The target was nitrogen regulatory protein P-II, from Gammaproteobacteria.

Its sequence: MKHKATLLSIMTEKVFEENILEVLEQEGAKGYTIFEGGGNGSFHLHPAQHASMVDEFRIVKIEVIVLSTDTANKIAKRLMEECFNEQPGIVSLSDVQIFRAQKF

The starting antibody Fv, with heavy (H:) and light (L:) chains each numbered sequentially: VH: QVQLVQSGAEVKKPGASVKVSCKASGYTGKFGATHWVRQAPGQGLEWMGRIYLHSGRIKYAPRLQDRVTMTRDTSTSTVYMELSSLRSEDTAVYYCARDLSIKTGGMEVWGQGTTVTVSS VL: DVVMTQSPLSLPVTLGQPASISCKSSQSLLYYYSFNFLNWFQQRPGQSPRRLIYKVSKLDSGVPDRFSGSGSGTDFTLKISRVEAEDVGVYYCMQGFLNFPTFGQGTRLEIK

Structure prediction before any mutation:
Amino acid sequence: MKHKATLLSIMTEKVFEENILEVLEQEGAKGYTIFEGGGNGSFHLHPAQHASMVDEFRIVKIEVIVLSTDTANKIAKRLMEECFNEQPGIVSLSDVQIFRAQKF
Amino acid sequence: QVQLVQSGAEVKKPGASVKVSCKASGYTGKFGATHWVRQAPGQGLEWMGRIYLHSGRIKYAPRLQDRVTMTRDTSTSTVYMELSSLRSEDTAVYYCARDLSIKTGGMEVWGQGTTVTVSS
Amino acid sequence: DVVMTQSPLSLPVTLGQPASISCKSSQSLLYYYSFNFLNWFQQRPGQSPRRLIYKVSKLDSGVPDRFSGSGSGTDFTLKISRVEAEDVGVYYCMQGFLNFPTFGQGTRLEIK
């Protein structure tokens, strides 16, 4: 049976990972997955041109699925206001359908 | 405003352990790590580690990682630092300090300090 | 470990005169989009440390404007334009961005 949910996708630098996770945990969004990677963006001065960067400068993508749209919007608002208003970071929300709601 | 209140002074013998608490009170709608920093008599500040109250993620100073343990209790907004196998050189004032915002670079609020004396 | 080196370690100053404290890091703190996470702390006698300045040059709330910070990369400076009696204490620089926080040795400011 399909269930409606919201996927939060958070892209930022590795150095901010723990602060993002603290916000997620505080808001009860505990089922997140972290992907590490490098990137090459539109920032010509961005250290990402050094694809073998040290841990603190890598890009991370944090994904978490929440069942409540209100929770998703609250988290996104907090991240933009508390974390990303002066530092680089992207939060996106996607509507999804999931088959395992009982874990959320 | 956030206040950090630490547990009281302790006198310990070499080889014992000490556990210091740090309770946050006041308006705390913000996130952040809680750090432990110690200061031996007449000496500078030494970072010991940090813990996040909600995620429980921890980082210890490499020189202390074998002897320090940090825990937390989210229901009371309290973090703990335990230092084992105490030596006389562990005599110091132990401070907790908390980040209130990623914007400002951390350690915005400090506890009053806890004096730990290690003597035979 | 990022080593933070302060000079001088002892700084006697006449009331009303300027004071300047240097802090040098063993690694550049100038990273992504030119951010420097270099903070300055004051510890008055018998008190806990208090943050004065964050991100090199930004004053914390309630800190008098006679305090200023400057620098970039590896070299940073804290200045007090006119030292007052309440400024007695030890001043520490700290970097909190690379790996884990590290403090300078401290600079003891005294009125002579």

All the structures and binding outcomes here came from computation, and none was measured.

## Candidate 1: The first light loop

We began with Y to H at position L:32, F to Y at L:35 and F to T at L:37. L:Y32 had touched target E13, H46 and P88, L:F35 lay against Q87, and L:F37 grazed it. Target residues carry no prefix.

The prediction came out about level with the start, which remained our reference, the best design so far. Histidine kept a hydrogen bond to E13 and L:Y35 still met Q87, so the lost contacts perhaps mattered little.

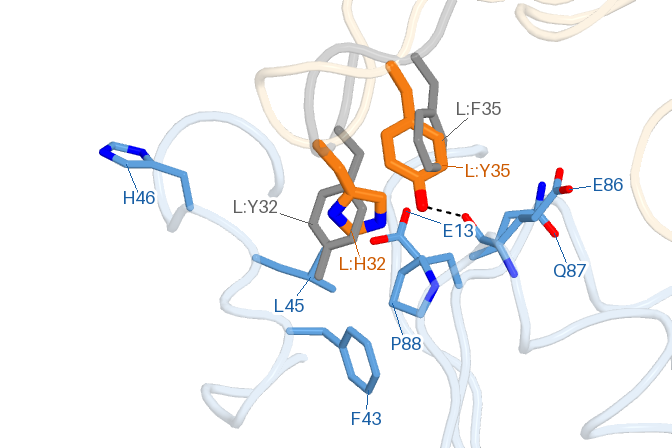
Y to H at L:32 and F to Y at L:35 near E13 and Q87, with old side chains gray, new ones orange and target residues blue. In every panel, a dashed line is a polar contact in that particular model; the discussion ignores those that don't recur across predictions.

## Candidate 2: Across both chains

Next came R to L at position H:50, Y to F at H:52, Y to L at L:33 and F to Y at L:97. H:R50 had formed a salt bridge with E18, while H:Y52 touched E18, N19 and E22. L:Y33 met P88, and L:F97 met V15 and F57.

This candidate fell far behind in the prediction. Its placement was too uncertain to read contacts from, leaving the removed salt bridge only a suspect.

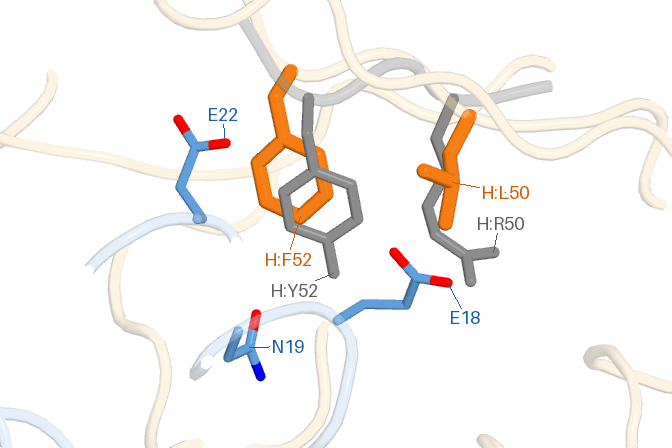
R to L at H:50 and Y to F at H:52, beside E18, N19 and E22.

## Candidate 3: All three heavy loops

The swaps were F to Y at position H:31, H to Y at H:54, R to H at H:57 and K to M at H:103. H:F31 had touched V23, E82 and C83; H:H54 lay along E22, E25 and Q26; H:R57 met L21; and H:K103 hardly reached the target.

The predicted result was roughly a tie. H:Y31 kept only E82, H:Y54 preserved its neighbours, H:H57 moved to E18 and H:M103 found F16. Gains and losses may have cancelled.

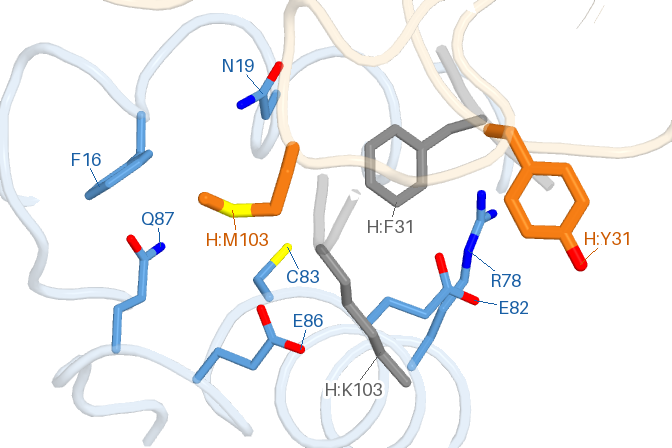
F to Y at H:31 and K to M at H:103, with F16, E82 and C83.

## Candidate 4: Removing a hydroxyl

Then came Y to F at position H:52 alone. The tyrosine had rested on E18, N19 and E22, hydrogen-bonding to N19.

The prediction scarcely moved. Phenylalanine kept the packing without the bond, suggesting that the hydroxyl was dispensable.

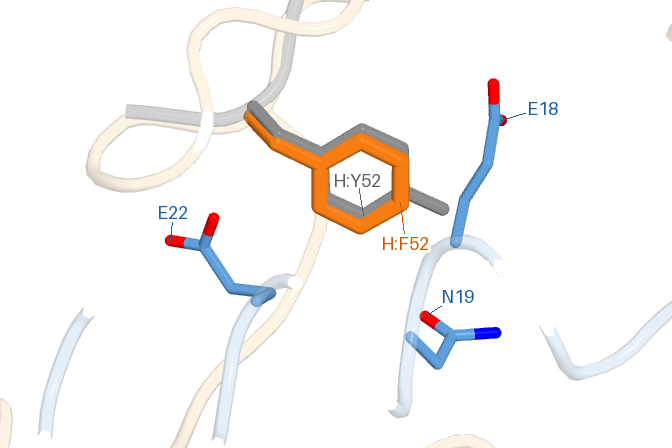
Y to F at H:52, against E18, N19 and E22.

## Candidate 5: Arginine to proline

R to P at position H:50 replaced the side chain paired with E18.

It came out behind in the prediction. Proline made no lasting contact, and H:Y52 lost its bond to N19, although H:R57 picked up E18. The original charge pair probably helped, but proline may also have strained the backbone.

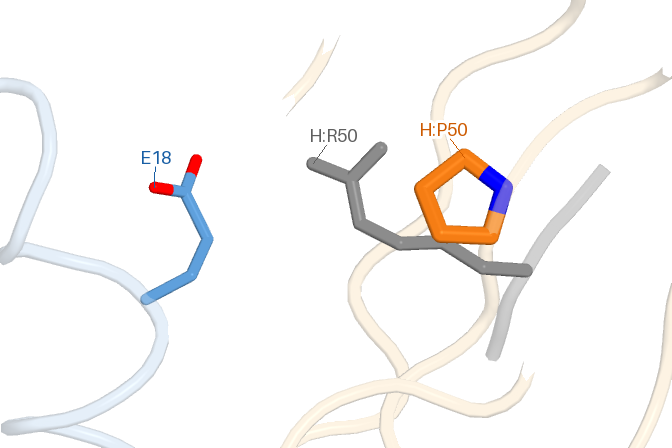
R to P at H:50, beside E18.

## Candidate 6: Adding a hydroxyl

What about F to Y at position L:35 by itself, where the ring had leaned on Q87?

It finished about even in the prediction, so the start was still the reference. Tyrosine traded that packing for a hydrogen bond to the E86 backbone, apparently a fair exchange.

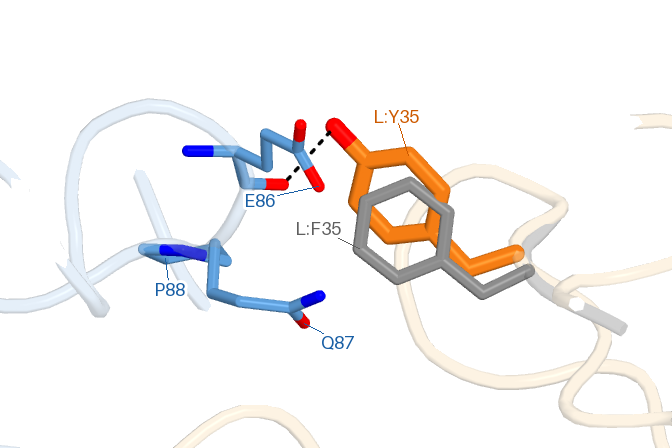
F to Y at L:35, near E86, Q87 and P88.

## Candidate 7: Along a target helix

This one combined K to G at position H:30, Y to F at H:52, L to P at H:53 and S to L at H:55. H:K30 had brushed Q26, and H:Y52 covered E18, N19 and E22. H:L53 and H:S55 both hydrogen-bonded to E22, with the serine also touching E25.

It came out ahead in the prediction, and all four swaps entered the reference. H:L55 spread across E18, L21 and E25 while keeping its backbone bond to E22, and H:H54 gained a side-chain bond there. Leucine plausibly suited L21 and the glutamates' carbon stems, though no candidate isolated that swap.

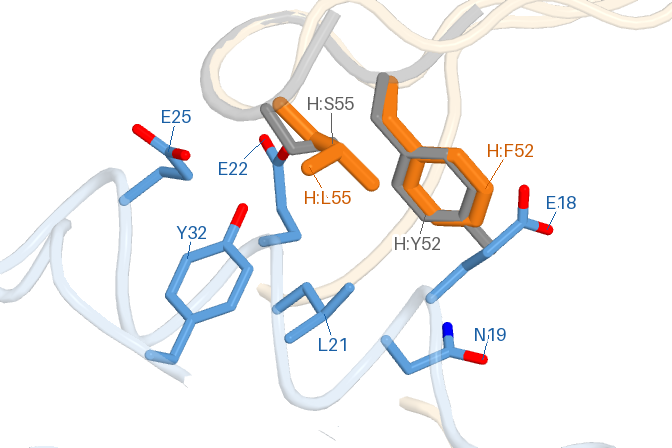
S to L at H:55 and Y to F at H:52, along E18, L21, E22 and E25.

## Candidate 8: Isoleucine to arginine

I to R at position H:102 put a charge where isoleucine had nestled against F16, N19 and C83.

The prediction placed it behind the reference. Arginine formed salt bridges with E22 and E82, but sat near the positive R78, and the binder shifted. Repulsion and disturbed packing may have outweighed the new bridges in this setting.

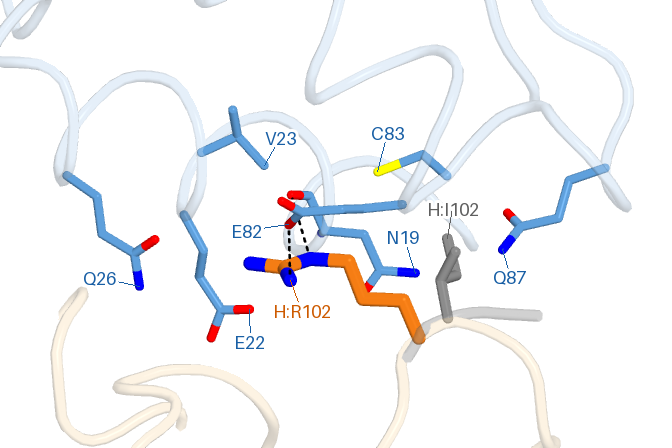
I to R at H:102, among N19, E22, E82 and C83.

## Candidate 9: Leucine to arginine

L to R at position H:55 changed the residue lying over E18, L21 and E25.

It landed far behind in the prediction. The new arginine paired with E18, but H:R50 lost that partner and H:R57 lost E17. A third arginine probably crowded an acidic patch that was already served.

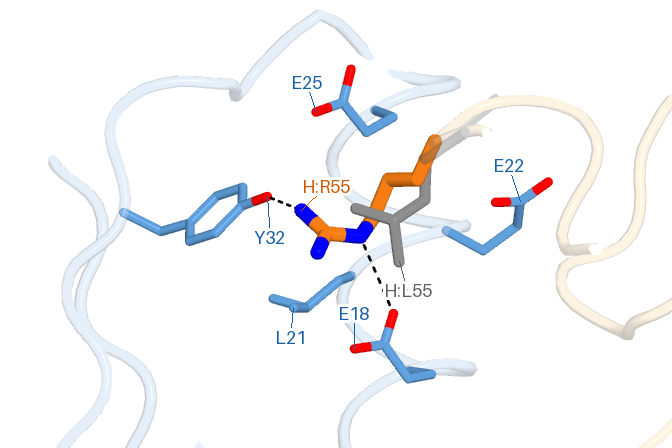
L to R at H:55, facing E18, L21 and E25.

## Candidate 10: Around E22

Here we had F to Y at position H:52, H to R at H:54 and F to Y at L:35. H:F52 had covered E18, N19 and E22, H:H54 held E22 through backbone and side chain, and L:F35 skimmed E86 and Q87.

The reference stayed ahead in the prediction. H:R54 made a salt bridge with E22 but lost the backbone bond, H:Y52 kept only E18, and L:Y35 had no stable partner. The fit along the helix seemed to loosen.

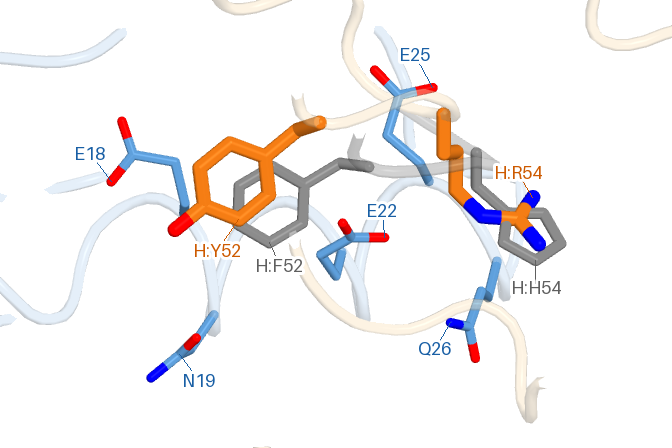
H to R at H:54 and F to Y at H:52, with E18, E22 and Q26.

## Candidate 11: Exchanging rings

The swaps were F to H at position H:52, K to F at H:103 and Y to M at L:31. H:F52 had sat on E18, N19 and E22, H:K103 on E86, and L:Y31 on F57.

In the prediction, this came out far behind. Yet H:H52 bonded to N19, H:F103 reached F16, C83, F84 and Q87, and L:M31 kept F57. H:F31 did lose N19 and L79, but the contacts did not explain so large a drop.

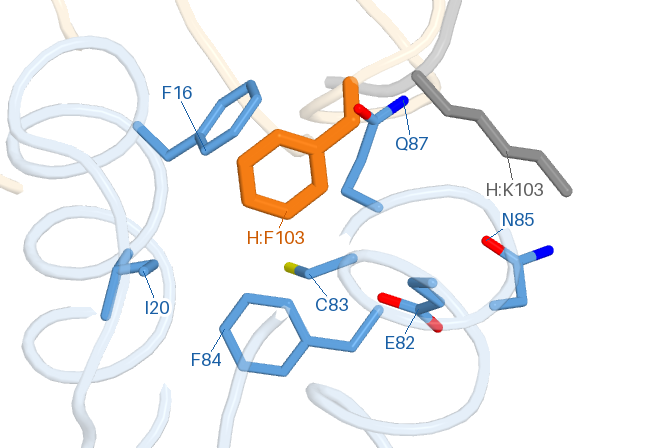
K to F at H:103, near F16, C83, F84 and Q87.

## Candidate 12: Two heavy loops

Next were G to A at position H:29, F to R at H:31, F to Y at H:52 and R to Y at H:57. The H:G29 backbone had bonded to R78, and H:F31 lay among N19, V23, L79, E82 and C83. H:F52 covered E18, N19 and E22, while H:R57 paired with E17 and E18.

The candidate trailed far behind in the prediction, with no reliable placement. Putting charge into a partly hydrophobic patch and removing salt bridges were both possible causes.

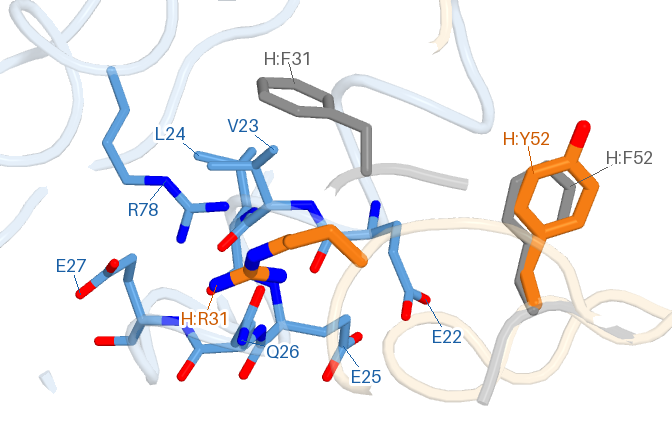
F to R at H:31 and F to Y at H:52 near E22, V23 and R78, with the variant laid onto the reference's pose.

## Candidate 13: Scattered positions

This candidate carried R to N at position H:50, H to L at H:54, I to Y at H:102 and F to T at L:37. H:R50 had paired with E18, H:H54 bonded to E22, H:I102 touched F16, N19 and C83, and L:F37 grazed Q87.

It ended up behind in the prediction. The binder shifted, with H:Y102 against N19, V23, E82 and C83. H:N50 let go of E18 and H:L54 made no bonds to E22, losses that the new packing perhaps could not repay.

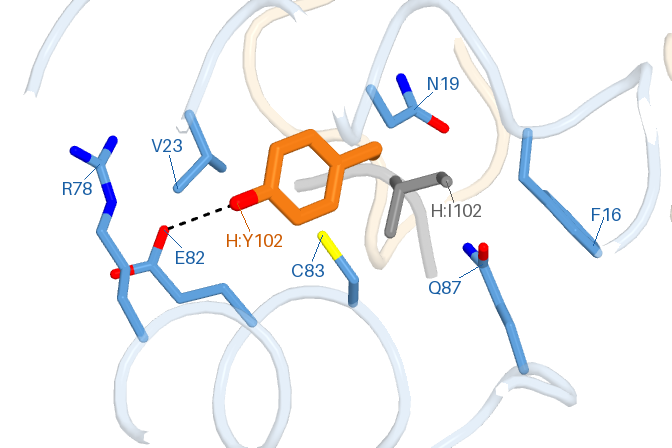
I to Y at H:102, among N19, V23, E82 and C83.

## Candidate 14: Lightly engaged positions

Now came S to L at position H:101, F to Y at L:35 and N to G at L:99. H:S101 had only brushed E82, L:F35 skimmed E86 and Q87, and L:N99 had no consistent contact.

The prediction put it ahead, and these three swaps joined the reference. H:L101 settled against N19, E82 and C83 as the binder moved. H:I102 made a backbone bond with E82, L:Y35 met P88, and L:Y54 bonded to E86. Leucine may have filled that patch better than serine could, but its share could not be separated.

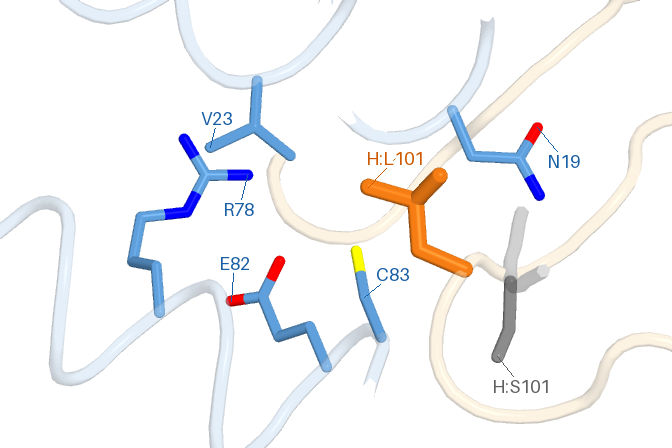
S to L at H:101, beside N19, E82 and C83.

## Candidate 15: An acid and two tyrosines

We then saw G to E at position H:30, F to Y at H:31 and R to Y at H:57. By now H:G30 only grazed R78 and E82, and H:F31 only E22, while H:R57 paired with E17 and E18.

The predicted outcome left it far behind. In a shifted pose, H:E30 bonded to Q26 through its backbone, and H:Y31 reached V23, Q26, R78 and E82. H:Y57 touched E18 without salt bridges. Removing a positive charge and adding a negative one probably suited this acidic surface poorly.

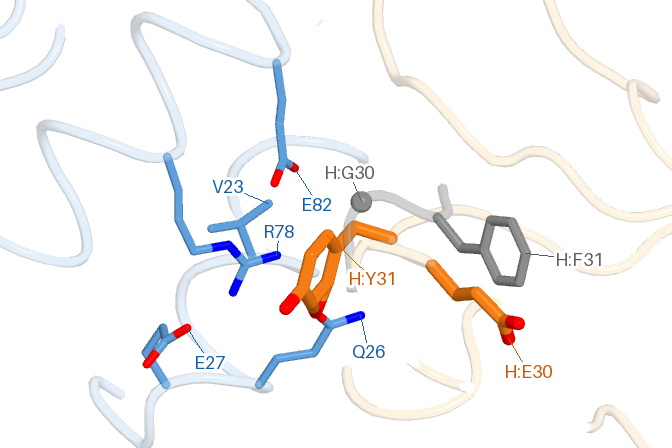
F to Y at H:31 and G to E at H:30, near V23, Q26, R78 and E82.

## Candidate 16: The third heavy loop

I to R at position H:102 came up again. This time the isoleucine had lain against E82 and N85, with a backbone bond to E82.

It came out ahead in the prediction and became the reference. Arginine merely skirted E81, E82 and E86, while the H:T104 backbone gained a bond to E86. Why the reversal? With H:L101 covering N19 and C83, the arginine may have been free to offer loose attraction to nearby acids without disrupting that packing.

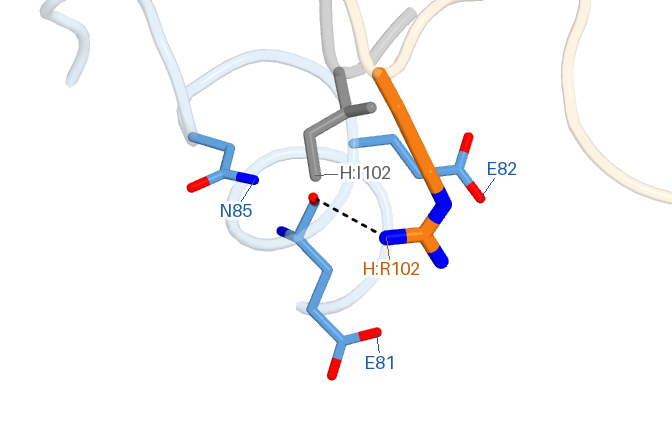
I to R at H:102, near E81, E82 and N85.

## Candidate 17: Size and charge

The swaps were L to Y at position H:101, Y to L at L:32, F to D at L:97 and G to D at L:99. H:L101 had touched N19, E82 and C83; L:Y32 met F43, L45 and F57; L:F97 met V15; and L:G99 had no regular partner.

This came out behind in the prediction. The binder moved, H:Y101 kept only E82, L:L32 just brushed L45, and neither aspartate held a contact. Lost hydrophobic packing and added negative charge may both have contributed.

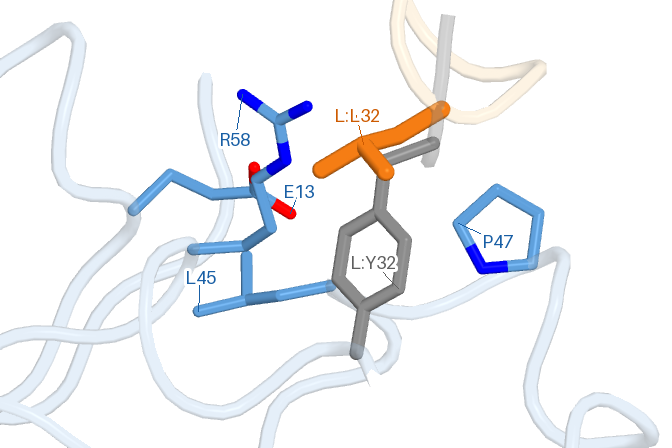
Y to L at L:32 near E13 and L45, with the old binder laid onto the new pose.

## What the predictions favored

The best design was candidate 16, carrying the swaps from candidates 7 and 14 along with its own. It came out far ahead of the start in the prediction, with a confidently modelled interface.

Its sequence: VH: QVQLVQSGAEVKKPGASVKVSCKASGYTGGFGATHWVRQAPGQGLEWMGRIFPHLGRIKYAPRLQDRVTMTRDTSTSTVYMELSSLRSEDTAVYYCARDLLRKTGGMEVWGQGTTVTVSS VL: DVVMTQSPLSLPVTLGQPASISCKSSQSLLYYYSYNFLNWFQQRPGQSPRRLIYKVSKLDSGVPDRFSGSGSGTDFTLKISRVEAEDVGVYYCMQGFLGFPTFGQGTRLEIK

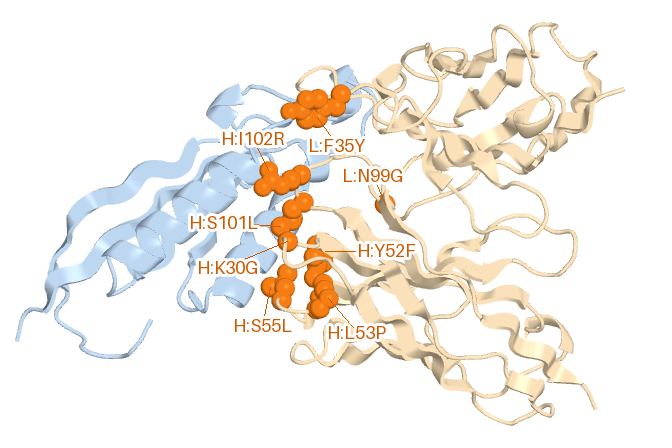
The final complex, with the target pale blue, the binder pale orange and side chains that differ from the start as orange spheres.

So what did this target want? The predictions favored arginines at H:50 and H:57 facing the acidic E17 and E18 patch, a phenyl ring at H:52, and histidine at H:54 hydrogen-bonding to E22. They favored designs with leucine at H:55 over L21, and at H:101 against N19, E82 and C83. Light-chain aromatics completed the interface: L:Y32 on F43, L45 and F57, L:Y35 and L:F37 on F16, L:F97 on V15, and L:Y54 bonded to E86.

The predictions went against candidates that removed those salt bridges, added acids, or placed arginine where a hydrophobic side chain was well seated. Even on this acidic surface, extra positive charge was favored only at the edge, at H:102, once its neighbour had taken over the packing.